# Substitutions in a minibinder against a Pseudidiomarina DUF192 domain-containing protein

Target sequence: MKQGRFILYHNNHCLWNDVLVMESFPQRLLGMLHQSGIPRQRAYWFPRCSAIHSWGMRFAIDVVGLNKQQQIVAVHRNIQPGRVIHIPAAASVIECEAGYPLPLESWQGFNLQFIQKEVTYG

Starting binder sequence: GAAIFERDEEDEDEELNEEVEFDAKKNPRKMRRFLKRMKKKASPEEAAVLQSLITMVEAVIAAQ

Here is the predicted structure of the unmutated complex.
């Protein structure tokens, strides 16, 4: 599973330092099921995605839609369990635990860049 | 959440071009209708997930 961070492209500000990329069908299907919460620096990025559901979730989430250029096109805060959200302008979706402390809405239109972590052999 | 749909291009179905949020507790019948529209355009893998969600929403409707 790919891991990395998302930054604002123009100034390198880090939005989430611990991003998991949900690429495979099992990862996308399971999502965040069975979790009781998410660390503040953790986000889940769903490539090739314009809609998500929160059925089976046990906590609320904040949702960010990105277009094909990875620009923020939508921000949905405090999405409770049992919801379906469709963002037609989105080519991918980021989810994090509700209450993201920074003003995501002020960055609509801004370009995000995913920076993949290097594999470390121990 | 979990991913349920990838949209490639603007759809002739105008409802699939709208940004929407549905809540099973508030608007389960609208949610069901929208999920069925998505299922018509979905890949086989997406359609299976969408059908599971439709079944769950139908159970909510039946319990009202």
């Amino acid at each position: 599973m790919k891991q990395g961070r998302f930054i604002l492209y123009h100034n390198n500000h880090c939005l989430w330092n611990d991003v998991l990329v949900m690429e495979s069908f099992p990862q996308r299907l399971l999502g965040m099921l069975h979790q009781s919460g998410i660390p503040r620096q953790r986000a889940y990025w769903f490539p090739r995605c314009s809609a998500i559901h929160s059925w089976g979730m046990r906590f609320a989430i904040d949702v960010v839609g990105l277009n094909k250029q990875q620009q923020i096109v939508a921000v949905h805060r405090n999405i409770q369990p049992g919801r379906v959200i469709h963002i037609p302008a989105a080519a991918s979706v980021i989810e994090c635990e509700a209450g993201y402390p920074l003003p995501l809405e002020s960055w609509q239109g801004f370009n995000l860049q995913f920076i993949q972590k290097e594999v470390t052999y121990g | 959440g979990a991913a349920i749909f990838e949209r490639d291009e603007e759809d002739e179905d105008e409802e699939l071009n709208e940004e929407v949020e549905f809540d099973a507790k508030k608007n389960p019948r609208k949610m069901r209708r929208f999920l069925k529209r998505m299922k018509k355009k979905a890949s086989p893998e997406e359609a299976a997930v969408l059908q599971s969600l439709i079944t769950m929403v139908e159970a909510v409707i039946a319990a009202q």

The site centred on two target strands, one carrying Ser50 to His53 and the other Arg83 to Ile87. The 64-residue binder paired a strand of its own with each, while its second helix lay against target Phe25 and Trp55.

All structures and outcomes here were computed, with each effect inferred by comparing predicted complexes, and nothing was measured. Each design was built on the best so far, called the incumbent.

## Design 1: Glu6Met + Glu19Lys + Glu21Asp

With these substitutions, predicted binding appeared greatly diminished. In the starting binder, Glu6 lay against target Arg48, Glu19 hydrogen-bonded to target His76, and Glu21 formed a salt bridge with target Arg83. The variant could not be placed reliably, so the cause remained unclear.

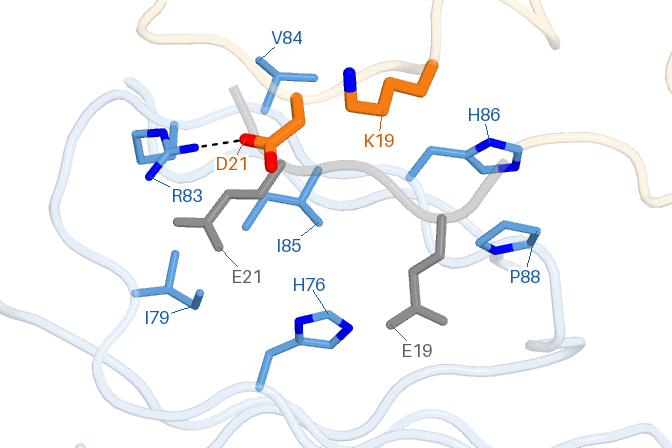
Glu21Asp and Glu19Lys near target His76, Arg83 and Ile85, with old side chains gray, new ones orange and target residues blue. Only one of the repeated predictions is pictured each time, with dashes for its possible hydrogen bonds; the description keeps to bonds found in a majority of the models.

## Design 2: Ala2Gly + Glu45Gln + Met56Lys

Think of this set as a predicted upgrade to binding. In the first strand, Gly2 gave up alanine's packing against target His53 but kept the backbone hydrogen bond, and neighbouring Gly1 switched its backbone pairing from target Met32 to His53. Glycine's flexibility may have allowed this. Helix residues Gln45 and Lys56 still met target Phe25 and Trp55, respectively, and binder Glu9 gained a salt bridge to target Lys68. All three substitutions were carried forward.

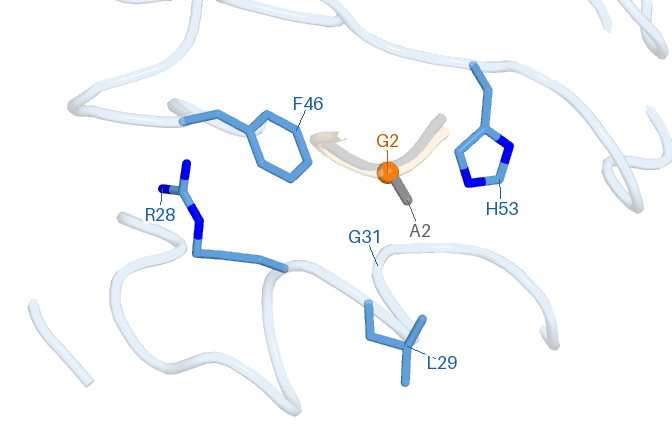
Ala2Gly beside target Arg28, Leu29 and His53.

## Design 3: Arg7Phe + Leu16Asp

Compared with the incumbent, this pair was predicted to reduce affinity sharply. In the binder's loop, Arg7 had bonded through its backbone to target Ser50 and touched Pro88; Phe7 instead packed against target Ser50, Ala51 and His86. Asp16 kept little of leucine's contact with His86. Binder Phe5 lost its backbone pairing, suggesting a disturbed first strand.

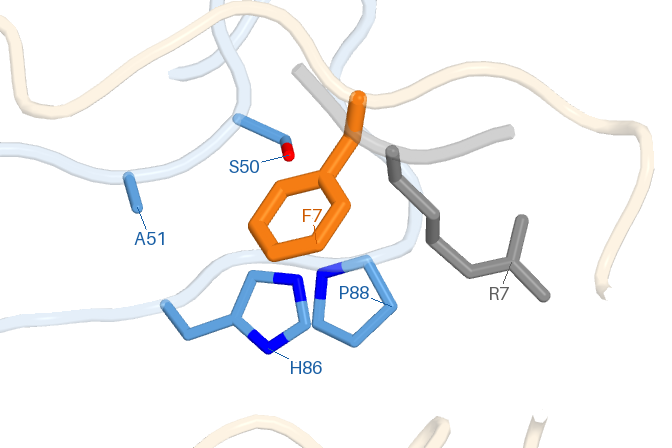
Arg7Phe among target Ser50, Ala51, His86 and Pro88.

## Design 4: Glu9Trp + Val20His + Met38Leu

These substitutions greatly weakened modelled binding. Trp9 exchanged the salt bridge to target Lys68 for packing on target His86 and Pro88. His20 retained the second strand's backbone bond to His86, but helix residue Leu38 lost methionine's contact there, as did binder Leu16. Packing around this histidine may have been disrupted.

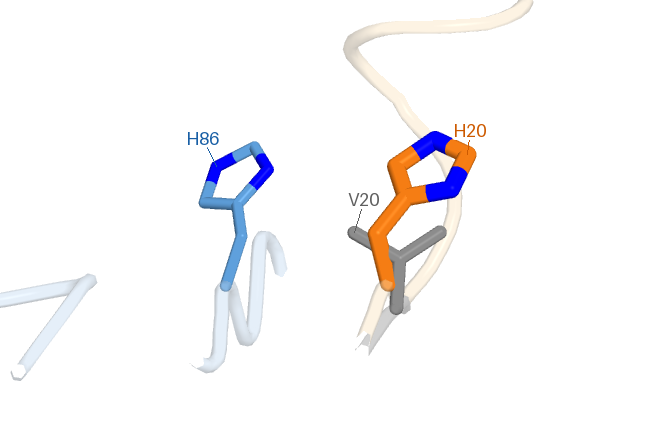
Val20His beside target His86.

## Design 5: Glu21Val + Glu46Phe

Introduced into this binder, the pair was a predicted improvement. Val21 gave up the salt bridge to target Arg83, kept contact with target Ile85 and reached His76. Valine favors strands and plausibly suited the nonpolar isoleucine. In the second helix, Phe46 only grazed target Arg28 and Arg48, where glutamate had made no lasting contact. Neither substitution was tested alone, and both were kept.

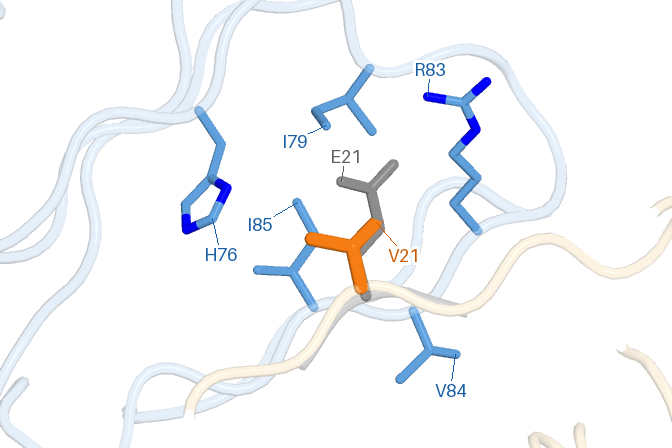
Glu21Val near target His76, Arg83 and Ile85.

## Design 6: Glu6Asp + Asp23His

Against the target, this design was a large predicted regression from the incumbent. Asp6 shortened the side chain that had rested on target Arg48, while His23 removed the second strand's remaining acidic partner for target Arg83. Losing that salt bridge could have mattered, but no dependable complex emerged to show it.

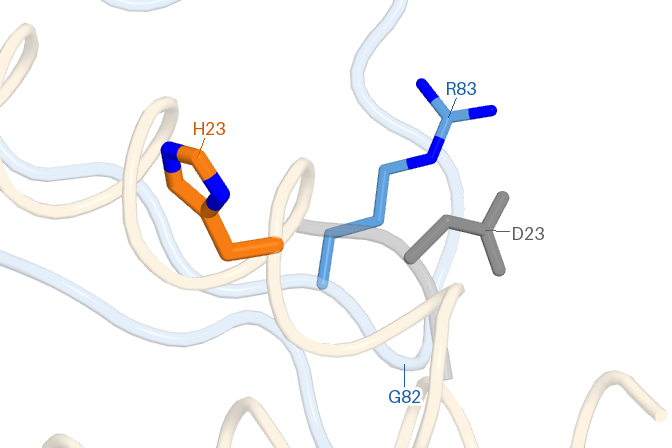
Asp23His near target Gly82 and Arg83, with the variant laid onto the earlier design's pose.

## Design 7: Glu6Ala + Glu19Asp

In the presence of these shorter loop side chains, computed binding appeared much reduced. Ala6 retained little contact with target Arg48. Asp19 still hydrogen-bonded to target His76 and touched Ile87, but no longer reached Pro88. Binder Arg7 also left Pro88, so side-chain reach may have mattered along with charge.

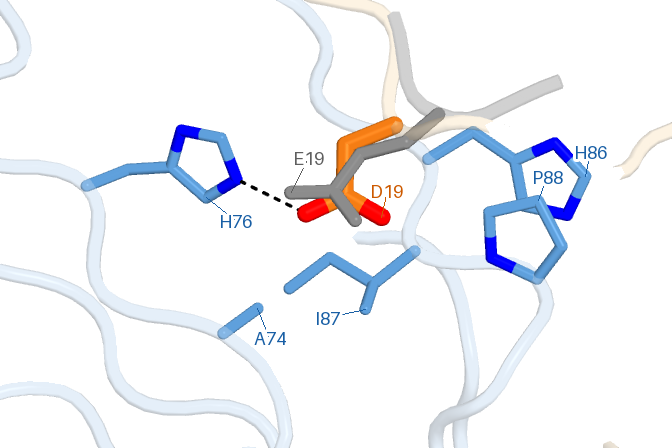
Glu19Asp near target His76, Ile87 and Pro88.

## Design 8: Val20Ala + Val21Leu

This pair amounted to a large downgrade in predicted binding. Val20 had paired with the backbone of target His86, and Val21 had packed on target His76 and Ile85. Replacing both beta-branched residues may have destabilized the second strand, though the modelled placement was too uncertain to tell.

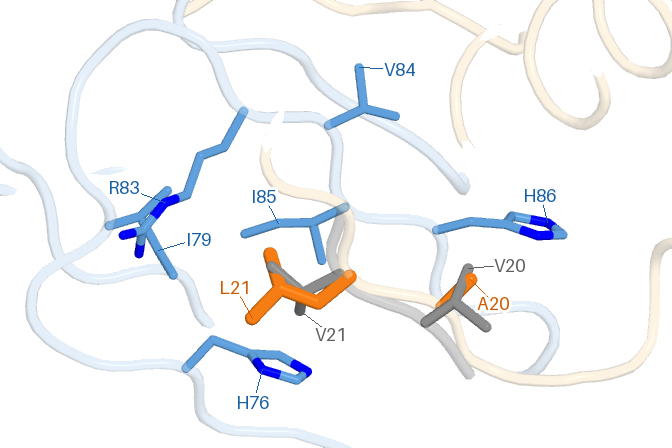
Val20Ala and Val21Leu near target His76, Ile85 and His86.

## Design 9: Phe5Lys + Glu6Trp + Arg7Glu

Relative to the incumbent, these substitutions were predicted to reduce affinity. Lys5 kept backbone pairing with target Ser50 but lost it with Ala51. Trp6 added target Arg28 to the existing Arg48 contact, and Glu7 left target Pro88 for Arg48 and a salt bridge with Lys68. The new contacts apparently did not offset those lost.

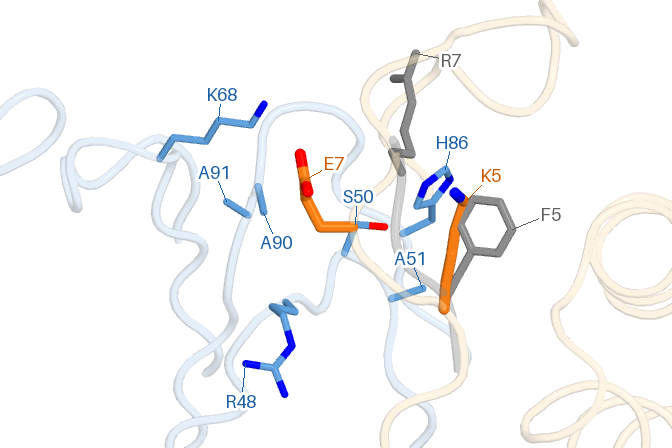
Phe5Lys and Arg7Glu near target Arg48, Ser50, Ala51 and Lys68.

## Design 10: Asn17Arg + Glu18Lys

This pair improved predicted binding. Like their predecessors, both loop residues only brushed target Pro88, with position 18 also skimming His86. Elsewhere, binder Arg7 gained packing against target His86, and binder Leu16 gained a backbone hydrogen bond to it. The benefit may have been indirect, perhaps because added positive charge reshaped an acidic loop. Both substitutions joined the incumbent.

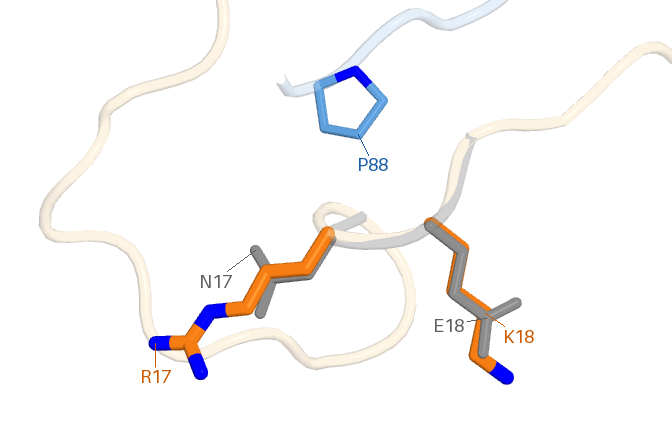
Asn17Arg and Glu18Lys near target Pro88.

## Design 11: Ala3Val + Phe5Val

Placed in the first strand, these valines were a major predicted setback. Val3 added target Arg28 and Phe46 to alanine's contact with Cys49. Val5 preserved pairing with target Ser50 and Ala51 but lost phenylalanine's packing on His86, which binder Arg7 also left. Those losses may have outweighed the gains.

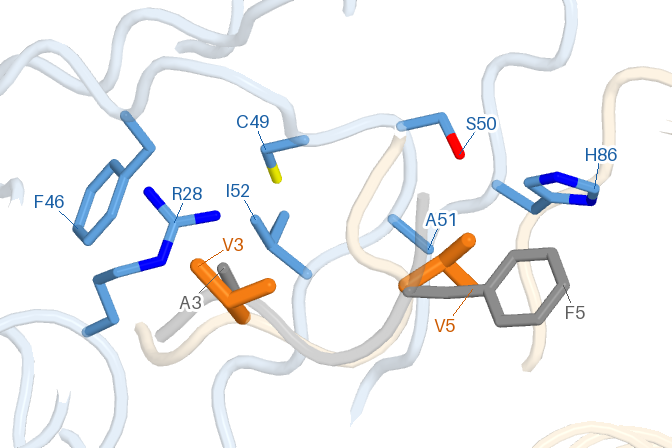
Ala3Val and Phe5Val near target Phe46, Cys49, Ala51 and His86.

## Design 12: Val49Tyr + Leu53Glu

The computed result was a steep regression from the incumbent, with no trustworthy bound arrangement. In the second helix, Val49 had lightly touched target Phe25, while Leu53 had packed against target His53 and Trp55. Tyrosine's bulk or glutamate's charge could have been ill-suited to these aromatic neighbours.

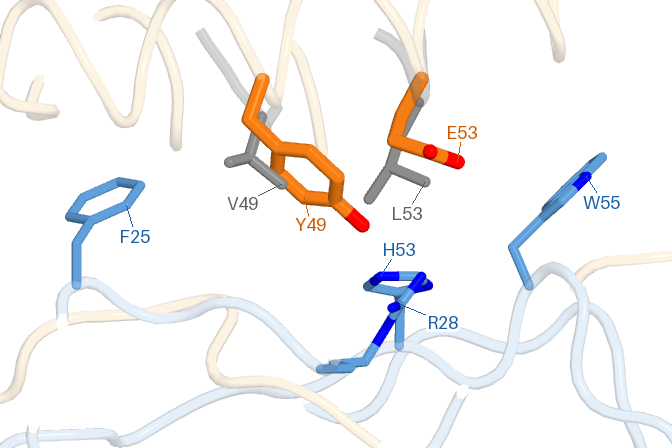
Val49Tyr and Leu53Glu near target Phe25, His53 and Trp55, with the variant laid onto the earlier design's pose.

## Design 13: Asp23Glu + Leu53Glu

With this pair, predicted binding appeared severely diminished, and the complex was again uncertain. Glu23 preserved the charge that had engaged target Arg83 but lengthened the side chain. Leu53Glu, shared with the previous design, was a natural suspect because it put charge into nonpolar packing, although it was never isolated.

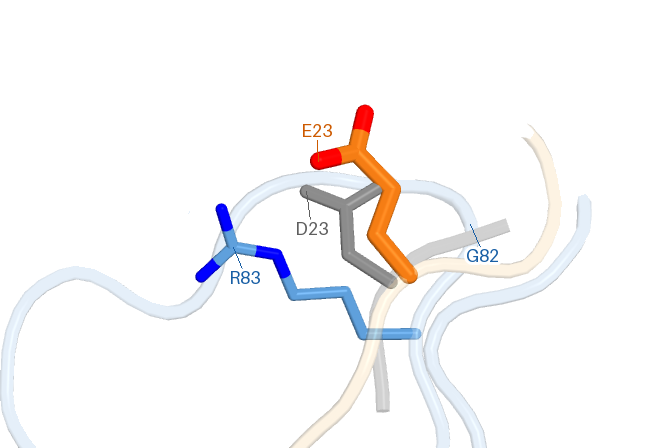
Asp23Glu near target Gly82 and Arg83.

## Design 14: Glu19Phe + Phe34Tyr + Gln45Val

Think of this set as a substantial downgrade in modelled binding. Phe19 packed on target His76, Ile85 and Ile87 but lost glutamate's hydrogen bond to His76 and contact with Pro88. In the helices, Tyr34 replaced packing on target His86 with a hydrogen bond, while Val45 still touched target Phe25. As with Asp19, losing Pro88 may have contributed.

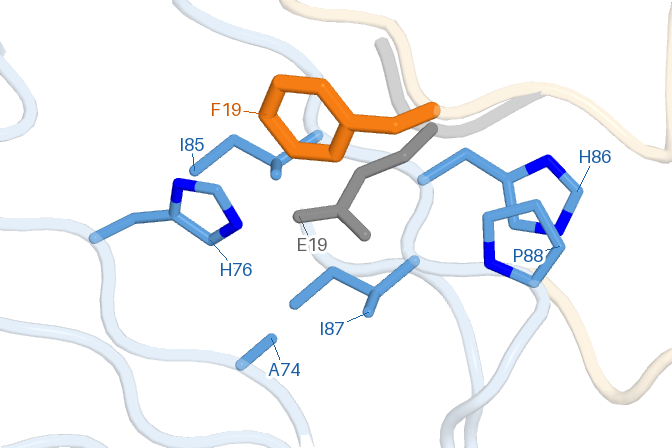
Glu19Phe among target His76, Ile85, Ile87 and Pro88.

## Design 15: Gly1Leu + Gly2Ala

Compared with the incumbent, this pair was expected to lower affinity. Leu1 packed widely, including against target Ile52, Met57 and Ile61, but lost glycine's backbone bonds to target His53 and Glu95, pairing with Met32 instead. Ala2 kept its His53 bond and touched target Leu29. Backbone fit seemed to matter more here than added nonpolar contact.

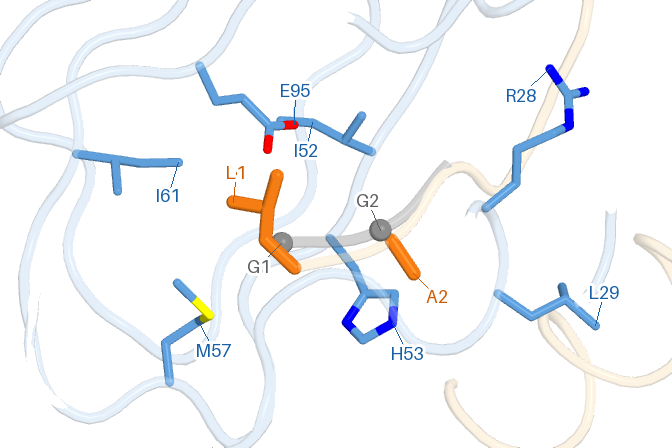
Gly1Leu and Gly2Ala near target Ile52, His53, Met57 and Glu95.

## Design 16: Phe5Asn + Leu16Gln

These substitutions weakened predicted binding. Asn5 replaced backbone pairing with side-chain hydrogen bonds to target Ser50 and Ala51, and lost the packing on His86. Gln16 lost leucine's backbone bond to that histidine. Binder Glu6 gained salt bridges to target Arg28 and Arg48, which apparently did not compensate.

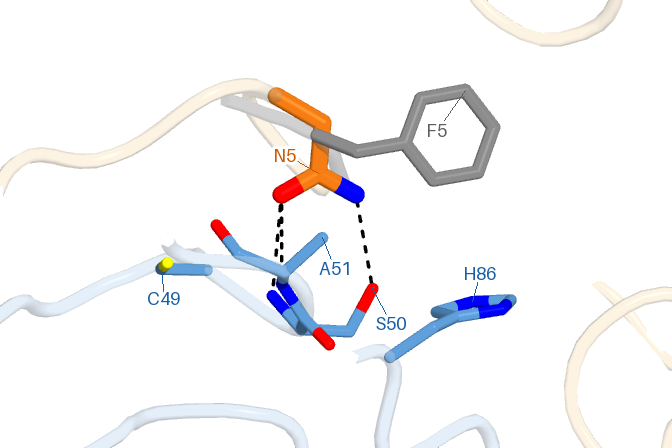
Phe5Asn near target Ser50, Ala51 and His86.

## The final design

Design 10 was the best overall, with a confidently modelled interface and far better predicted binding than the start. It carried Ala2Gly + Asn17Arg + Glu18Lys + Glu21Val + Glu45Gln + Glu46Phe + Met56Lys.

Final binder sequence: GGAIFERDEEDEDEELRKEVVFDAKKNPRKMRRFLKRMKKKASPQFAAVLQSLITKVEAVIAAQ

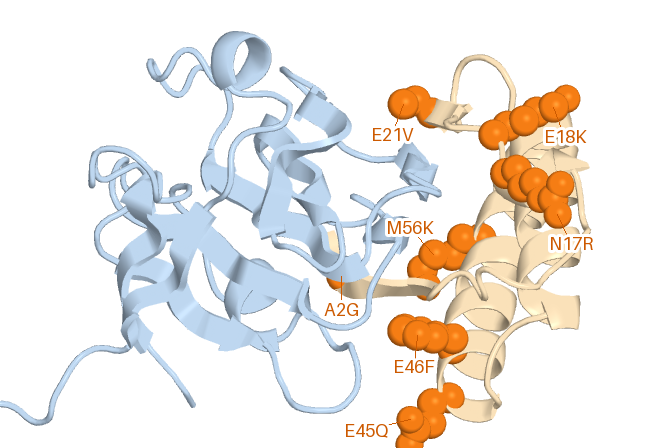
The final complex, with the target pale blue, the binder pale orange and side chains that differ from the start as orange spheres.

## What the predictions favor

Because substitutions always came in groups, preferences at single positions are inferences. The predictions favor backbone pairing along both target strands. In the binder's first strand, that meant glycines at positions 1 and 2 by target His53, nonpolar Ile4 against target Ala51 and Val84, and aromatic Phe5 reaching target His86. In the second, it meant beta-branched valines at positions 20 and 21, with Asp23 facing target Arg83.

In the binder's loop, the predictions favor long side chains: Glu6 at target Arg48, Arg7 at target Pro88, and Glu19 spanning target His76 and Pro88. Basic residues at positions 17 and 18 appeared helpful together. From the helices, Phe34 covered target His86, while Leu53, Val57 and Val60 supplied nonpolar packing on target Trp55.

The predictions argue against shortening binder Glu6 or Glu19, replacing Phe5, charging position 53, or disturbing the contacts around target His86. Extra packing or salt bridges generally did not rescue designs that gave up backbone pairing.